# Recognition of a Tetratricopeptide Repeat Protein by a Helical Minibinder

The target, a tetratricopeptide repeat protein (possibly one domain of it): MAAKPLPPEIAEAFQAHTLRARTAWKAGDIAAAEADYLAAWALLPEPKLAYDRAQSMTGGLVKFFRDTHQPAKARPWLERMREAYGPADGTGHVEFMAATVDHEAGDLDAAYRGFHAQYQRFKKRPFEGEDPKYLAFYLKRASGG
The starting binder, a minibinder of 78 residues: RKLTRSEQRRVFRALATNIRQHLWWRRKDRKSPIFQRARALLRAARKGSPAAIRALARFVLDNGMDDVGQSESFDELQ

The predicted pose of the binder on its target:
Amino acid sequence: MAAKPLPPEIAEAFQAHTLRARTAWKAGDIAAAEADYLAAWALLPEPKLAYDRAQSMTGGLVKFFRDTHQPAKARPWLERMREAYGPADGTGHVEFMAATVDHEAGDLDAAYRGFHAQYQRFKKRPFEGEDPKYLAFYLKRASGG
Amino acid sequence: RKLTRSEQRRVFRALATNIRQHLWWRRKDRKSPIFQRARALLRAARKGSPAAIRALARFVLDNGMDDVGQSESFDELQ
């Protein structure tokens, strides 16, 4: 599926919302951050997943809800991310992200299974650049802890 | 306020780590314009100029490639 860029005027309005959301997030105003991220999403023309910004934003919203301790809200965005990547993706990104959401939801057996599948395919590489707690969790559990 | 050179290096290292991870996750799309643009911006910002680092940071924000940890450094680049 070939993604296309947003029209410039929509891209400018989209960026304004995401910058406000980030500012609110850093200030601890999670509700305001969420509202601005969703306003940015609403600006995207239909079908939203035809646009490169929509594909990137699904992953970004998974991270937002995961990192603001709202994993139940992250799960619908994981499904949208899965749709954007498609069934033939093969990179493991959606699966890795799902394991991190499982971890933050306290579903530690599911998280371990997800991380183990990724570790078998790619070893430590998926964990590079991610919160170090995920690799630490996996390695401790894999060693019998 | 303007960043010190040490702060610029720290911001660049954080951005580079984040971008390399996103490029790895998107590796099947390595010929895409967004992938090639990200690589070019990373190369330019490695030289450490504030303008190149700001351009890289703007690109990361525009494409949803940022992490929460880099957000504090992004604000200082504005």
């Amino acid at each position: 599926m070939a993604a296309k860029p947003l029209p410039p005027e929509i891209a400018e309005a989209f960026q304004a919302h995401t910058l406000r959301a980030r500012t609110a997030w850093k200030a601890g105003d999670i509700a305001a951050a969420e509202a601005d991220y969703l306003a940015a999403w609403a600006l995207l023309p239909e079908p939203k997943l035809a646009y490169d910004r929509a594909q990137s934003m699904t992953g970004g919203l998974v991270k937002f809800f995961r990192d603001t301790h709202q994993p139940a809200k992250a799960r619908p965005w994981l499904e949208r991310m899965r749709e954007a990547y498609g069934p033939a993706d093969g990179t493991g990104h959606v699966e890795f992200m799902a394991a991190t959401v499982d971890h933050e939801a306290g579903d530690l057996d599911a998280a371990y299974r997800g991380f183990h599948a990724q570790y078998q395919r790619f070893k430590k590489r998926p964990f590079e650049g991610e919160d170090p707690k995920y690799l630490a969790f996996y390695l401790k559990r894999a060693s019998g802890g | 306020r303007k960043l010190t050179r040490s702060e610029q290096r720290r911001v660049f290292r954080a951005l580079a780590t984040n971008i390399r991870q996103h490029l790895w996750w998107r590796r099947k799309d390595r010929k895409s314009p967004i992938f090639q643009r990200a690589r070019a911006l990373l190369r330019a910002a490695r030289k450490g100029s504030p303008a190149a680092i700001r351009a890289l940071a703007r690109f990361v924000l525009d494409n949803g490639m940022d992490d929460v940890g880099q957000s504090e450094s992004f604000d200082e680049l504005q």

The site on the target is built mostly from helices, with loops along one edge. It mixes aromatic surface, including target Trp25, Phe96 and Phe122, with charged residues such as Arg22, Arg125 and Glu130.

In the starting binder, helix 1 supplies Trp24, which lies against target Phe122, Arg125 and Pro126, and Trp25, which covers target Gly92, His93, Phe96 and Pro126. Beside them, Gln21 hydrogen-bonds to target Arg125 and Glu130. At the other end, helix 3 and the loop after it bring Leu61 against target Leu19 and Arg22, Asp62 to target Gln15, and Asp66 into a salt bridge with target Arg22.

Every structure here is a computed model, and every verdict on binding is read from such models, not from an experiment. Each step tests a swap on the working design, the best version so far.

## 1. p.Met65Pro/p.Asp67Asn

This double swap in the loop after helix 3 comes out ahead in the prediction, and it is carried forward. Met65 has no lasting contact with the target, and Asp67 only skirts target Lys63 and Gly129. Afterwards Pro65 nestles among target Tyr37, Met57, Gly60, Leu61 and Phe64, while Asn67 lies against target Trp25 and hydrogen-bonds to target Asp67. The binder's Asp66 also gains a salt bridge with target Lys63. A compact, nonpolar proline plausibly suits the largely nonpolar pocket, but the two swaps arrive together and their shares cannot be separated.

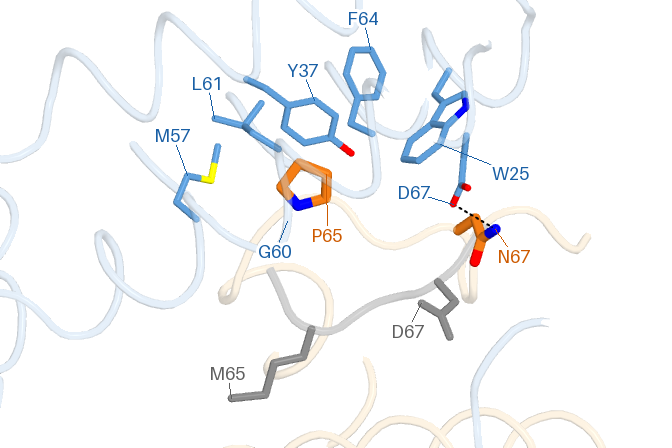
p.Met65Pro/p.Asp67Asn near target Tyr37, Met57, Leu61, Phe64 and Asp67, with old side chains gray, new ones orange and target residues blue. Throughout, dashed lines are the polar contacts of just the one model drawn; the text follows the consensus of the predictions, so the two can differ.

## 2. p.Trp25Arg

Replacing this helix 1 tryptophan is predicted to be strongly deleterious, and the working design stays as it was. Trp25 covers target Gly92, His93, Phe96 and Pro126; the model gives Arg25 no reliable position. The likely reason is the loss of a broad aromatic surface that arginine cannot replace.

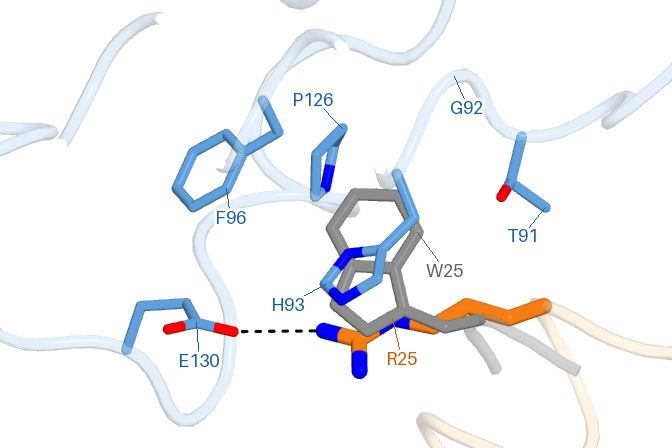
p.Trp25Arg beside target Gly92, His93, Phe96 and Pro126.

## 3. p.Asp62Glu

On helix 3, this swap keeps the negative charge and lengthens the side chain. It ranks worse and is set aside. Asp62 hydrogen-bonds to target Gln15 and rests against it; Glu62 keeps only the second of these contacts. Some contacts elsewhere also fade, including those of the binder's Gln70 with target Trp25 and Lys26. Perhaps the extra length fits poorly here.

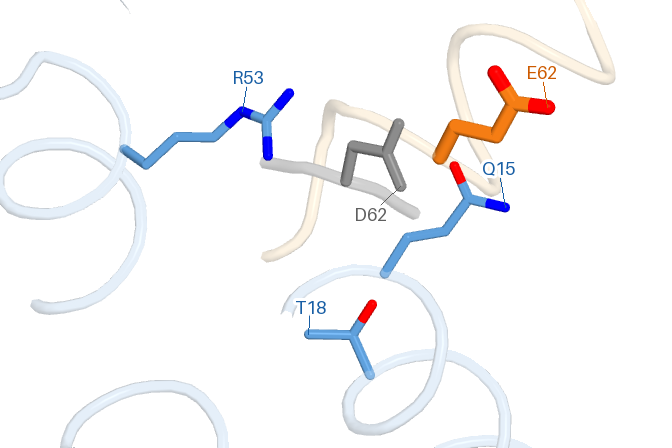
p.Asp62Glu near target Gln15, Thr18 and Arg53.

## 4. p.Arg20Asp

A charge reversal on helix 1 brings a predicted loss, so the working design is kept. Arg20 touches the target through its backbone, which hydrogen-bonds to target Arg125; with Asp20 only a glancing approach to that residue remains. Elsewhere, the binder's Arg26 settles against target Tyr85 and Gln70 loses its hydrogen bond to the backbone of target Lys26. The contacts do not clearly explain the result, since an aspartate near an arginine might have been expected to help.

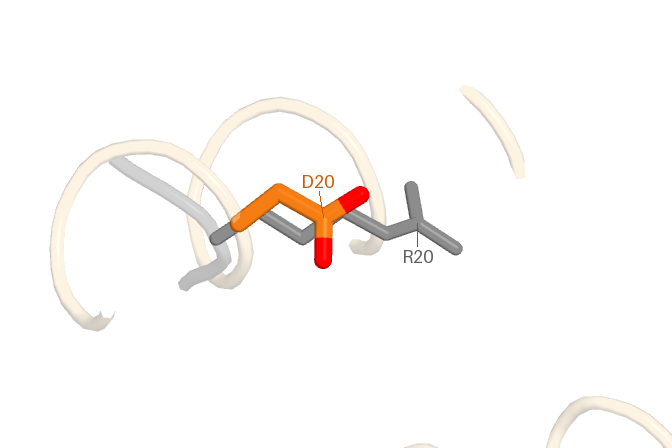
p.Arg20Asp on helix 1, with no target residue close enough to be drawn.

## 5. p.Trp25Arg/p.Gly69Arg

With arginine placed both on helix 1 and in the loop after helix 3, the binder is far inferior by the score and is not adopted. Trp25 gives up its contacts with target Gly92, His93, Phe96 and Pro126, and Gly69 gives up a backbone hydrogen bond to target Arg22. Neither new arginine is placed reliably. The missing aromatic surface is a sufficient explanation, as p.Trp25Arg alone also ranks far worse; what Arg69 adds remains unknown.

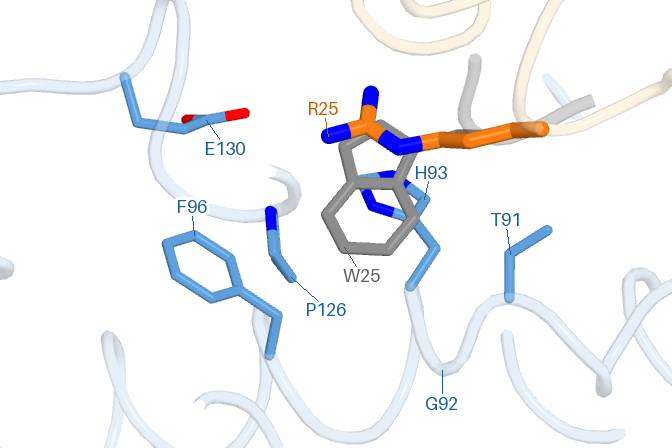
p.Trp25Arg, from the double swap, near target Thr91, His93, Phe96 and Glu130.

## 6. p.Arg26Asn/p.Ile34Val

Trimming one side chain on helix 1 and another on helix 2 is predicted to be neutral, and the working design does not change. Arg26 sits loosely by target Gln55 and Ser56, and Asn26 just as loosely by Gln55 and Tyr85. Ile34 rests on target Asp52, a contact that nearly vanishes with the smaller Val34. Both residues probably contribute little through such light contacts, though opposing effects could also cancel.

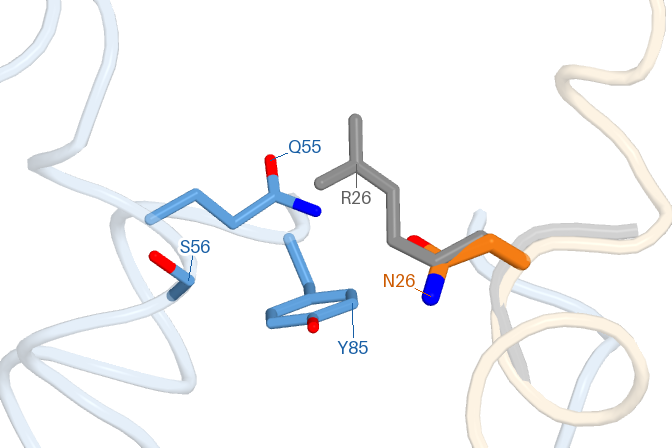
p.Arg26Asn, from the double swap, near target Gln55, Ser56 and Tyr85.

## 7. p.Pro65Asp/p.Asn67Leu

This pair revisits the loop after helix 3 and comes out behind in the prediction; Pro65 and Asn67 stay. Pro65 leaves its pocket of target Tyr37, Met57, Gly60, Leu61 and Phe64, and Asp65 instead forms a salt bridge with target Arg53. Leu67 loses Asn67's contacts with target Trp25 and Asp67. The whole binder shifts, and Leu61 no longer rests on target Arg22. A charged side chain is probably a poor match for a mostly nonpolar pocket, although the pair does not show which swap costs more.

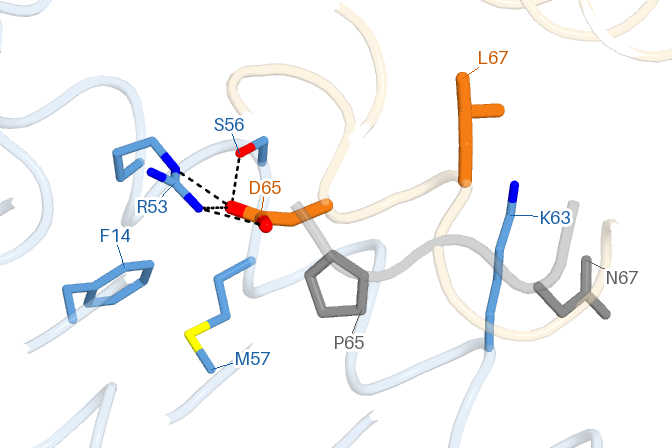
p.Pro65Asp/p.Asn67Leu near target Phe14, Arg53, Ser56, Met57 and Lys63.

## 8. p.Trp25Arg/p.Pro65Met

Here a helix 1 swap is joined by a return to methionine at position 65, and the result ranks far worse and is dropped. Arg25 does find partners, lying on target His93 and forming a salt bridge with target Glu130. Met65, however, barely reaches target Lys63, the pose moves, and Gln21 loses its contacts with Glu130. Charge pairing does not seem to make up for the lost tryptophan surface; the cost of Met65 is not isolated.

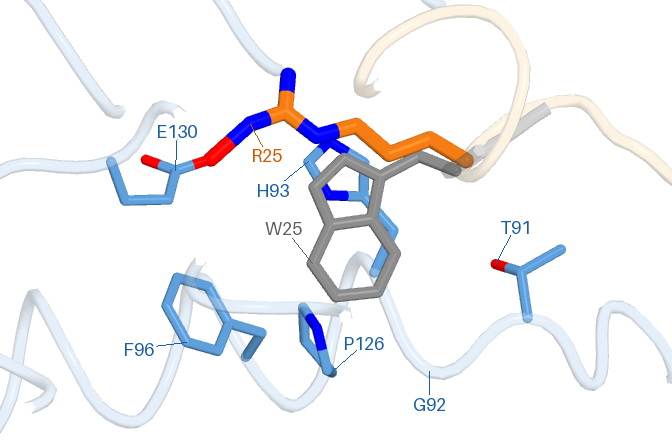
p.Trp25Arg, from the double swap, near target His93, Phe96, Pro126 and Glu130.

## 9. p.Asn63Lys

A neutral residue near the end of helix 3 becomes a positively charged one. The swap is predicted to be beneficial, and Lys63 joins the working design. Asn63 hydrogen-bonds to target Ser56 and rests against it. Lys63 keeps a link to Ser56 through its backbone, while its side chain lies near target Lys63, a like charge that would normally be unfavorable. The contacts therefore leave the gain unexplained.

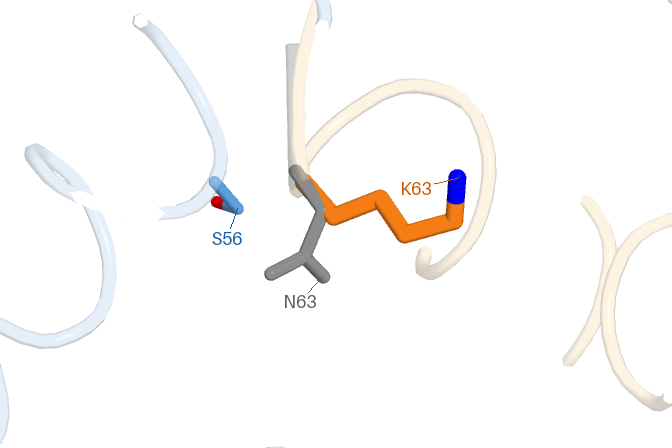
p.Asn63Lys beside target Ser56.

## 10. p.Trp25Arg/p.Asp66Glu

This combination is predicted to be highly deleterious, and neither swap is kept. In the working design Trp25 now also hydrogen-bonds to target Glu130, besides covering Gly92, His93, Phe96 and Pro126. Asp66 holds its salt bridge with target Lys63. Neither replacement has a dependable position in the model. Loss of the aromatic surface can account for the fall, so the effect of lengthening Asp66 stays open.

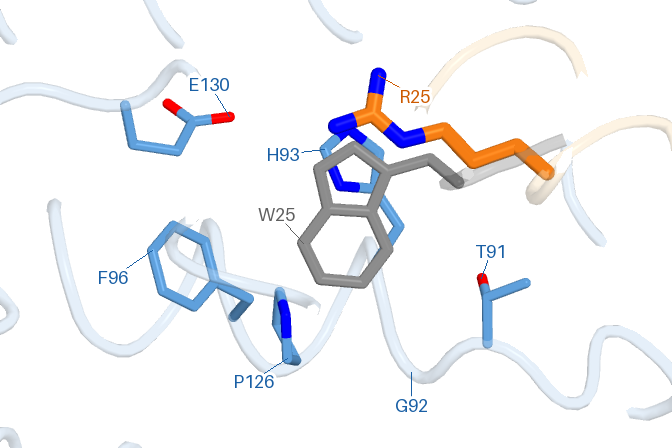
p.Trp25Arg, from the double swap, near target Gly92, Phe96, Pro126 and Glu130.

## 11. p.Asp29Gln

In the loop after helix 1, exchanging a charged side chain for a neutral polar one makes no real difference to the predicted ranking, and Asp29 remains. Asp29 has no lasting partner on the target. Gln29 hydrogen-bonds to target Gln55, and the binder's Arg26 comes to rest on the same residue. A lone polar contact of this kind may simply be worth little.

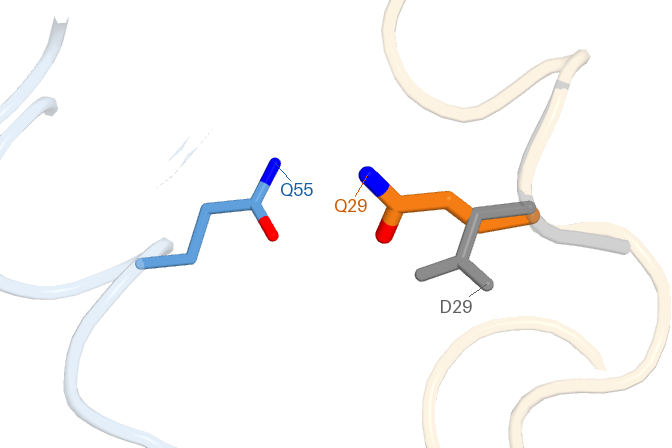
p.Asp29Gln near target Gln55.

## 12. p.Trp25Arg

Tested now with Lys63 in place, this swap brings a large predicted loss and is rejected. Arg25 hydrogen-bonds to target His93 and lies against it, but the wider contact with Gly92, Phe96 and Pro126 is gone. Gln21 also loses its contacts with target Glu130. Even an arginine that finds a partner seems to offer too little surface to replace the aromatic ring system.

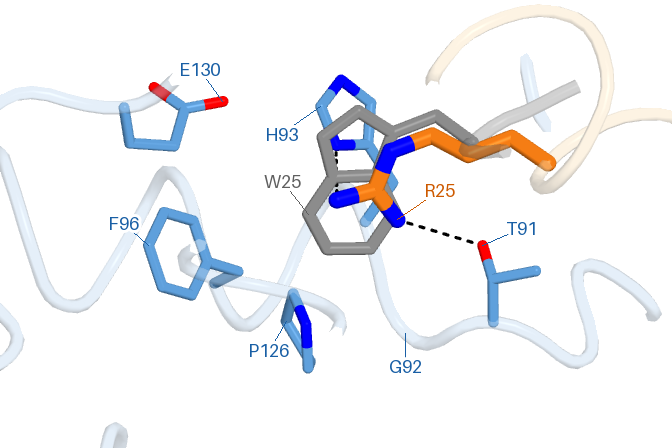
p.Trp25Arg, in the Lys63 background, near target His93, Phe96, Pro126 and Glu130.

## 13. p.Gly64Asp

Adding a charged side chain at the glycine between Lys63 and Pro65 leaves the binder ranked far worse, so Gly64 stays. Gly64 itself only grazes target Met57, and Asp64 has no stable contact. The visible damage is next door, where Pro65 loses its contacts with target Leu61 and Phe64. Glycine has no side chain, so the added bulk may disturb how the loop seats its proline.

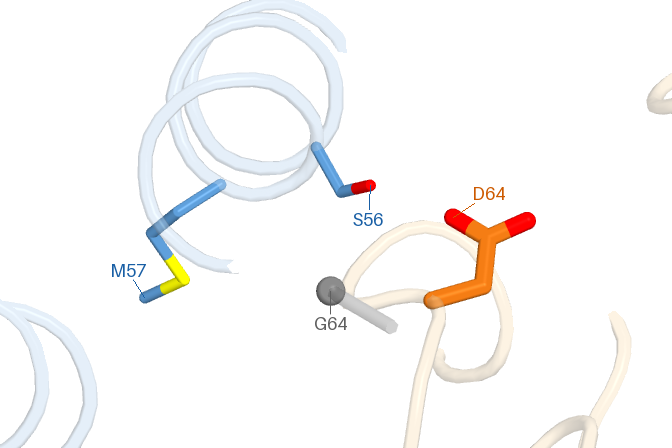
p.Gly64Asp near target Ser56 and Met57.

## 14. p.Trp25Arg/p.Gly69Arg

The paired arginines, tried in the Lys63 background, are far inferior by the score, and the working design stands. Trp25's contacts with target Gly92, His93, Phe96, Pro126 and Glu130 disappear, as does Gly69's backbone hydrogen bond to target Arg22. The model places neither arginine with confidence. Losing the tryptophan is enough to explain the drop, which leaves position 69 unresolved.

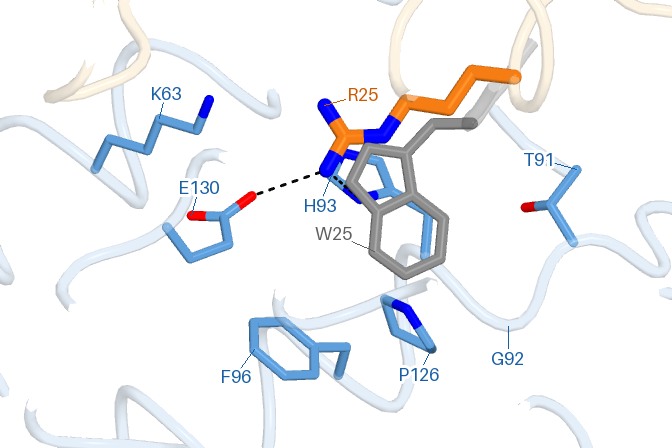
p.Trp25Arg, from the double swap, near target Lys63, His93, Phe96 and Glu130.

## 15. p.Trp25Arg/p.Asp29Gln

Joining these two swaps gives a much worse predicted ranking, and both are discarded. Arg25 lies on target His93 and forms a salt bridge with Glu130, while Gln29 hardly touches target Gln55. The binder's Asp62 gains a salt bridge with target Arg53, but Gln21 loses Glu130. Since p.Asp29Gln alone is predicted to be neutral, the loss most likely stems from removing the tryptophan's aromatic surface.

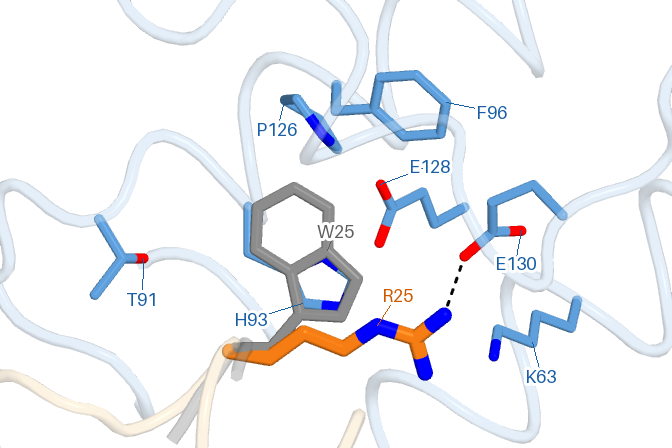
p.Trp25Arg, from the double swap, near target His93, Phe96, Glu128 and Glu130.

## 16. p.Asp29Gln/p.Asp62Thr

Two aspartates give way to uncharged residues, with a predicted effect close to nil; the working design is retained. Gln29 merely brushes target Gln55 and Tyr85. Thr62 gives up Asp62's hydrogen bond to target Gln15 but rests on Gln15 and Leu19. These contacts may offset the lost hydrogen bond, which therefore does not look essential.

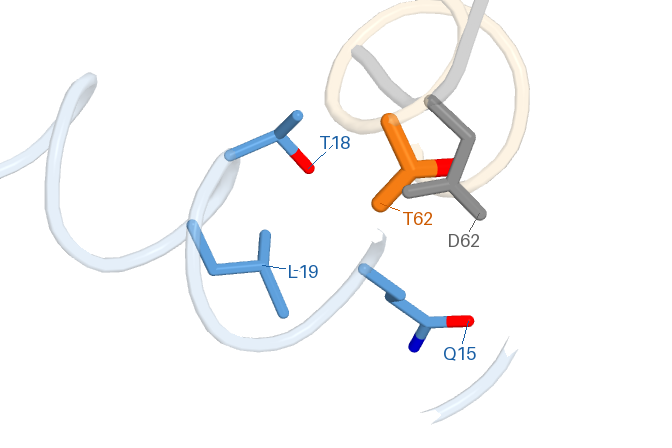
p.Asp62Thr, from the double swap, near target Gln15, Thr18 and Leu19.

## 17. p.Asn67Tyr

Putting a large aromatic residue into the loop after helix 3 is predicted to be deleterious, and Asn67 is kept. Asn67 lies against target Trp25, whereas Tyr67 finds no stable contact. The pose shifts: Leu61 leaves target Arg22, and Lys28 gains hydrogen bonds to the backbone of target Ala88 and Asp89. Tyrosine's bulk is probably hard to fit here.

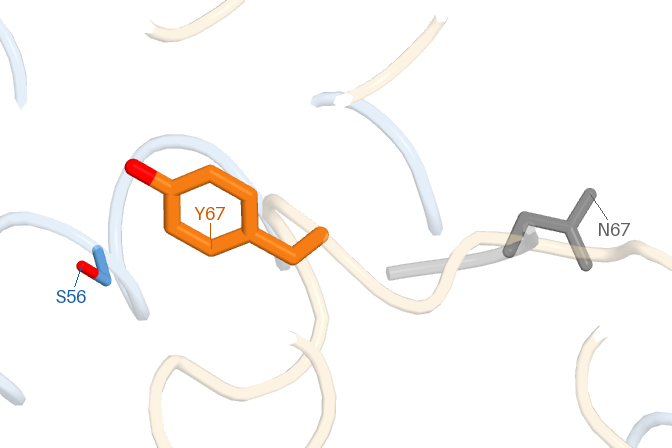
p.Asn67Tyr near target Ser56.

## 18. p.Trp25Arg/p.Asp66Ala

With this pair the binder falls far behind in the prediction, and the working design remains in place. Trp25's contacts on target Gly92, His93, Phe96, Pro126 and Glu130 are lost, and so is Asp66's salt bridge with target Lys63, which alanine cannot form. Neither new residue is confidently positioned. The lost aromatic surface again suffices as an explanation, and the worth of the salt bridge is not isolated.

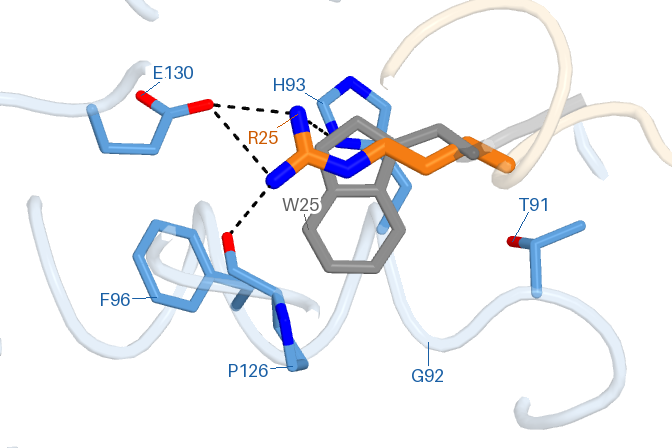
p.Trp25Arg, from the double swap, near target Thr91, His93, Pro126 and Glu130.

## The final design

The best design carries p.Asn63Lys/p.Met65Pro/p.Asp67Asn and ranks far better than the starting binder in the prediction: RKLTRSEQRRVFRALATNIRQHLWWRRKDRKSPIFQRARALLRAARKGSPAAIRALARFVLDKGPDNVGQSESFDELQ

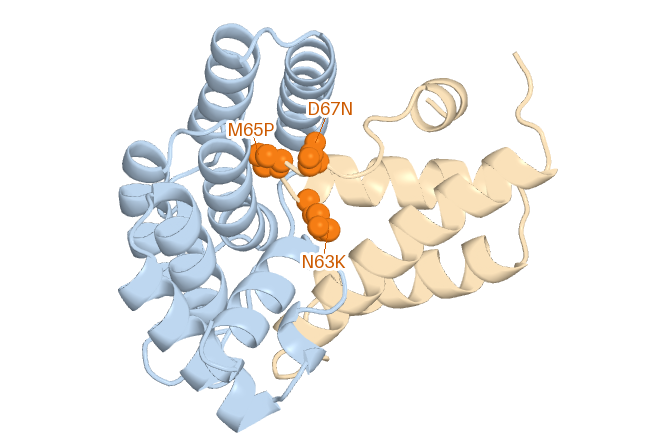
The whole final complex, target pale blue and binder pale orange, with the side chains that differ from the start as orange spheres.

## What this target wants from a binder

The predictions most firmly favor keeping the large aromatic tryptophan at binder position 25, covering target Gly92, His93, Phe96 and Pro126. Arginine, the only alternative tried, ranks far worse there every time, even when it pairs with Glu130. Around it, Trp24 and Gln21 complete the helix 1 contact, though neither is tested by a swap.

The loop after helix 3 is the second anchor. A compact, nonpolar proline at position 65 appears to suit the pocket of target Tyr37, Met57, Gly60, Leu61 and Phe64, although it is only ever tested alongside other swaps. Position 64 is best left as glycine, and position 67 favors a small polar asparagine over tyrosine, with leucine also doubtful. Lysine at 63 is favored for reasons the contacts do not reveal.

Position 62 accepts aspartate and apparently threonine, while the longer glutamate is disfavored. Positions 26, 29 and 34 look tolerant, while aspartate at 20 is best avoided. Asp66 and Gly69 make sensible contacts with target Lys63 and Arg22, yet their importance remains unproven, because they are changed only together with Trp25.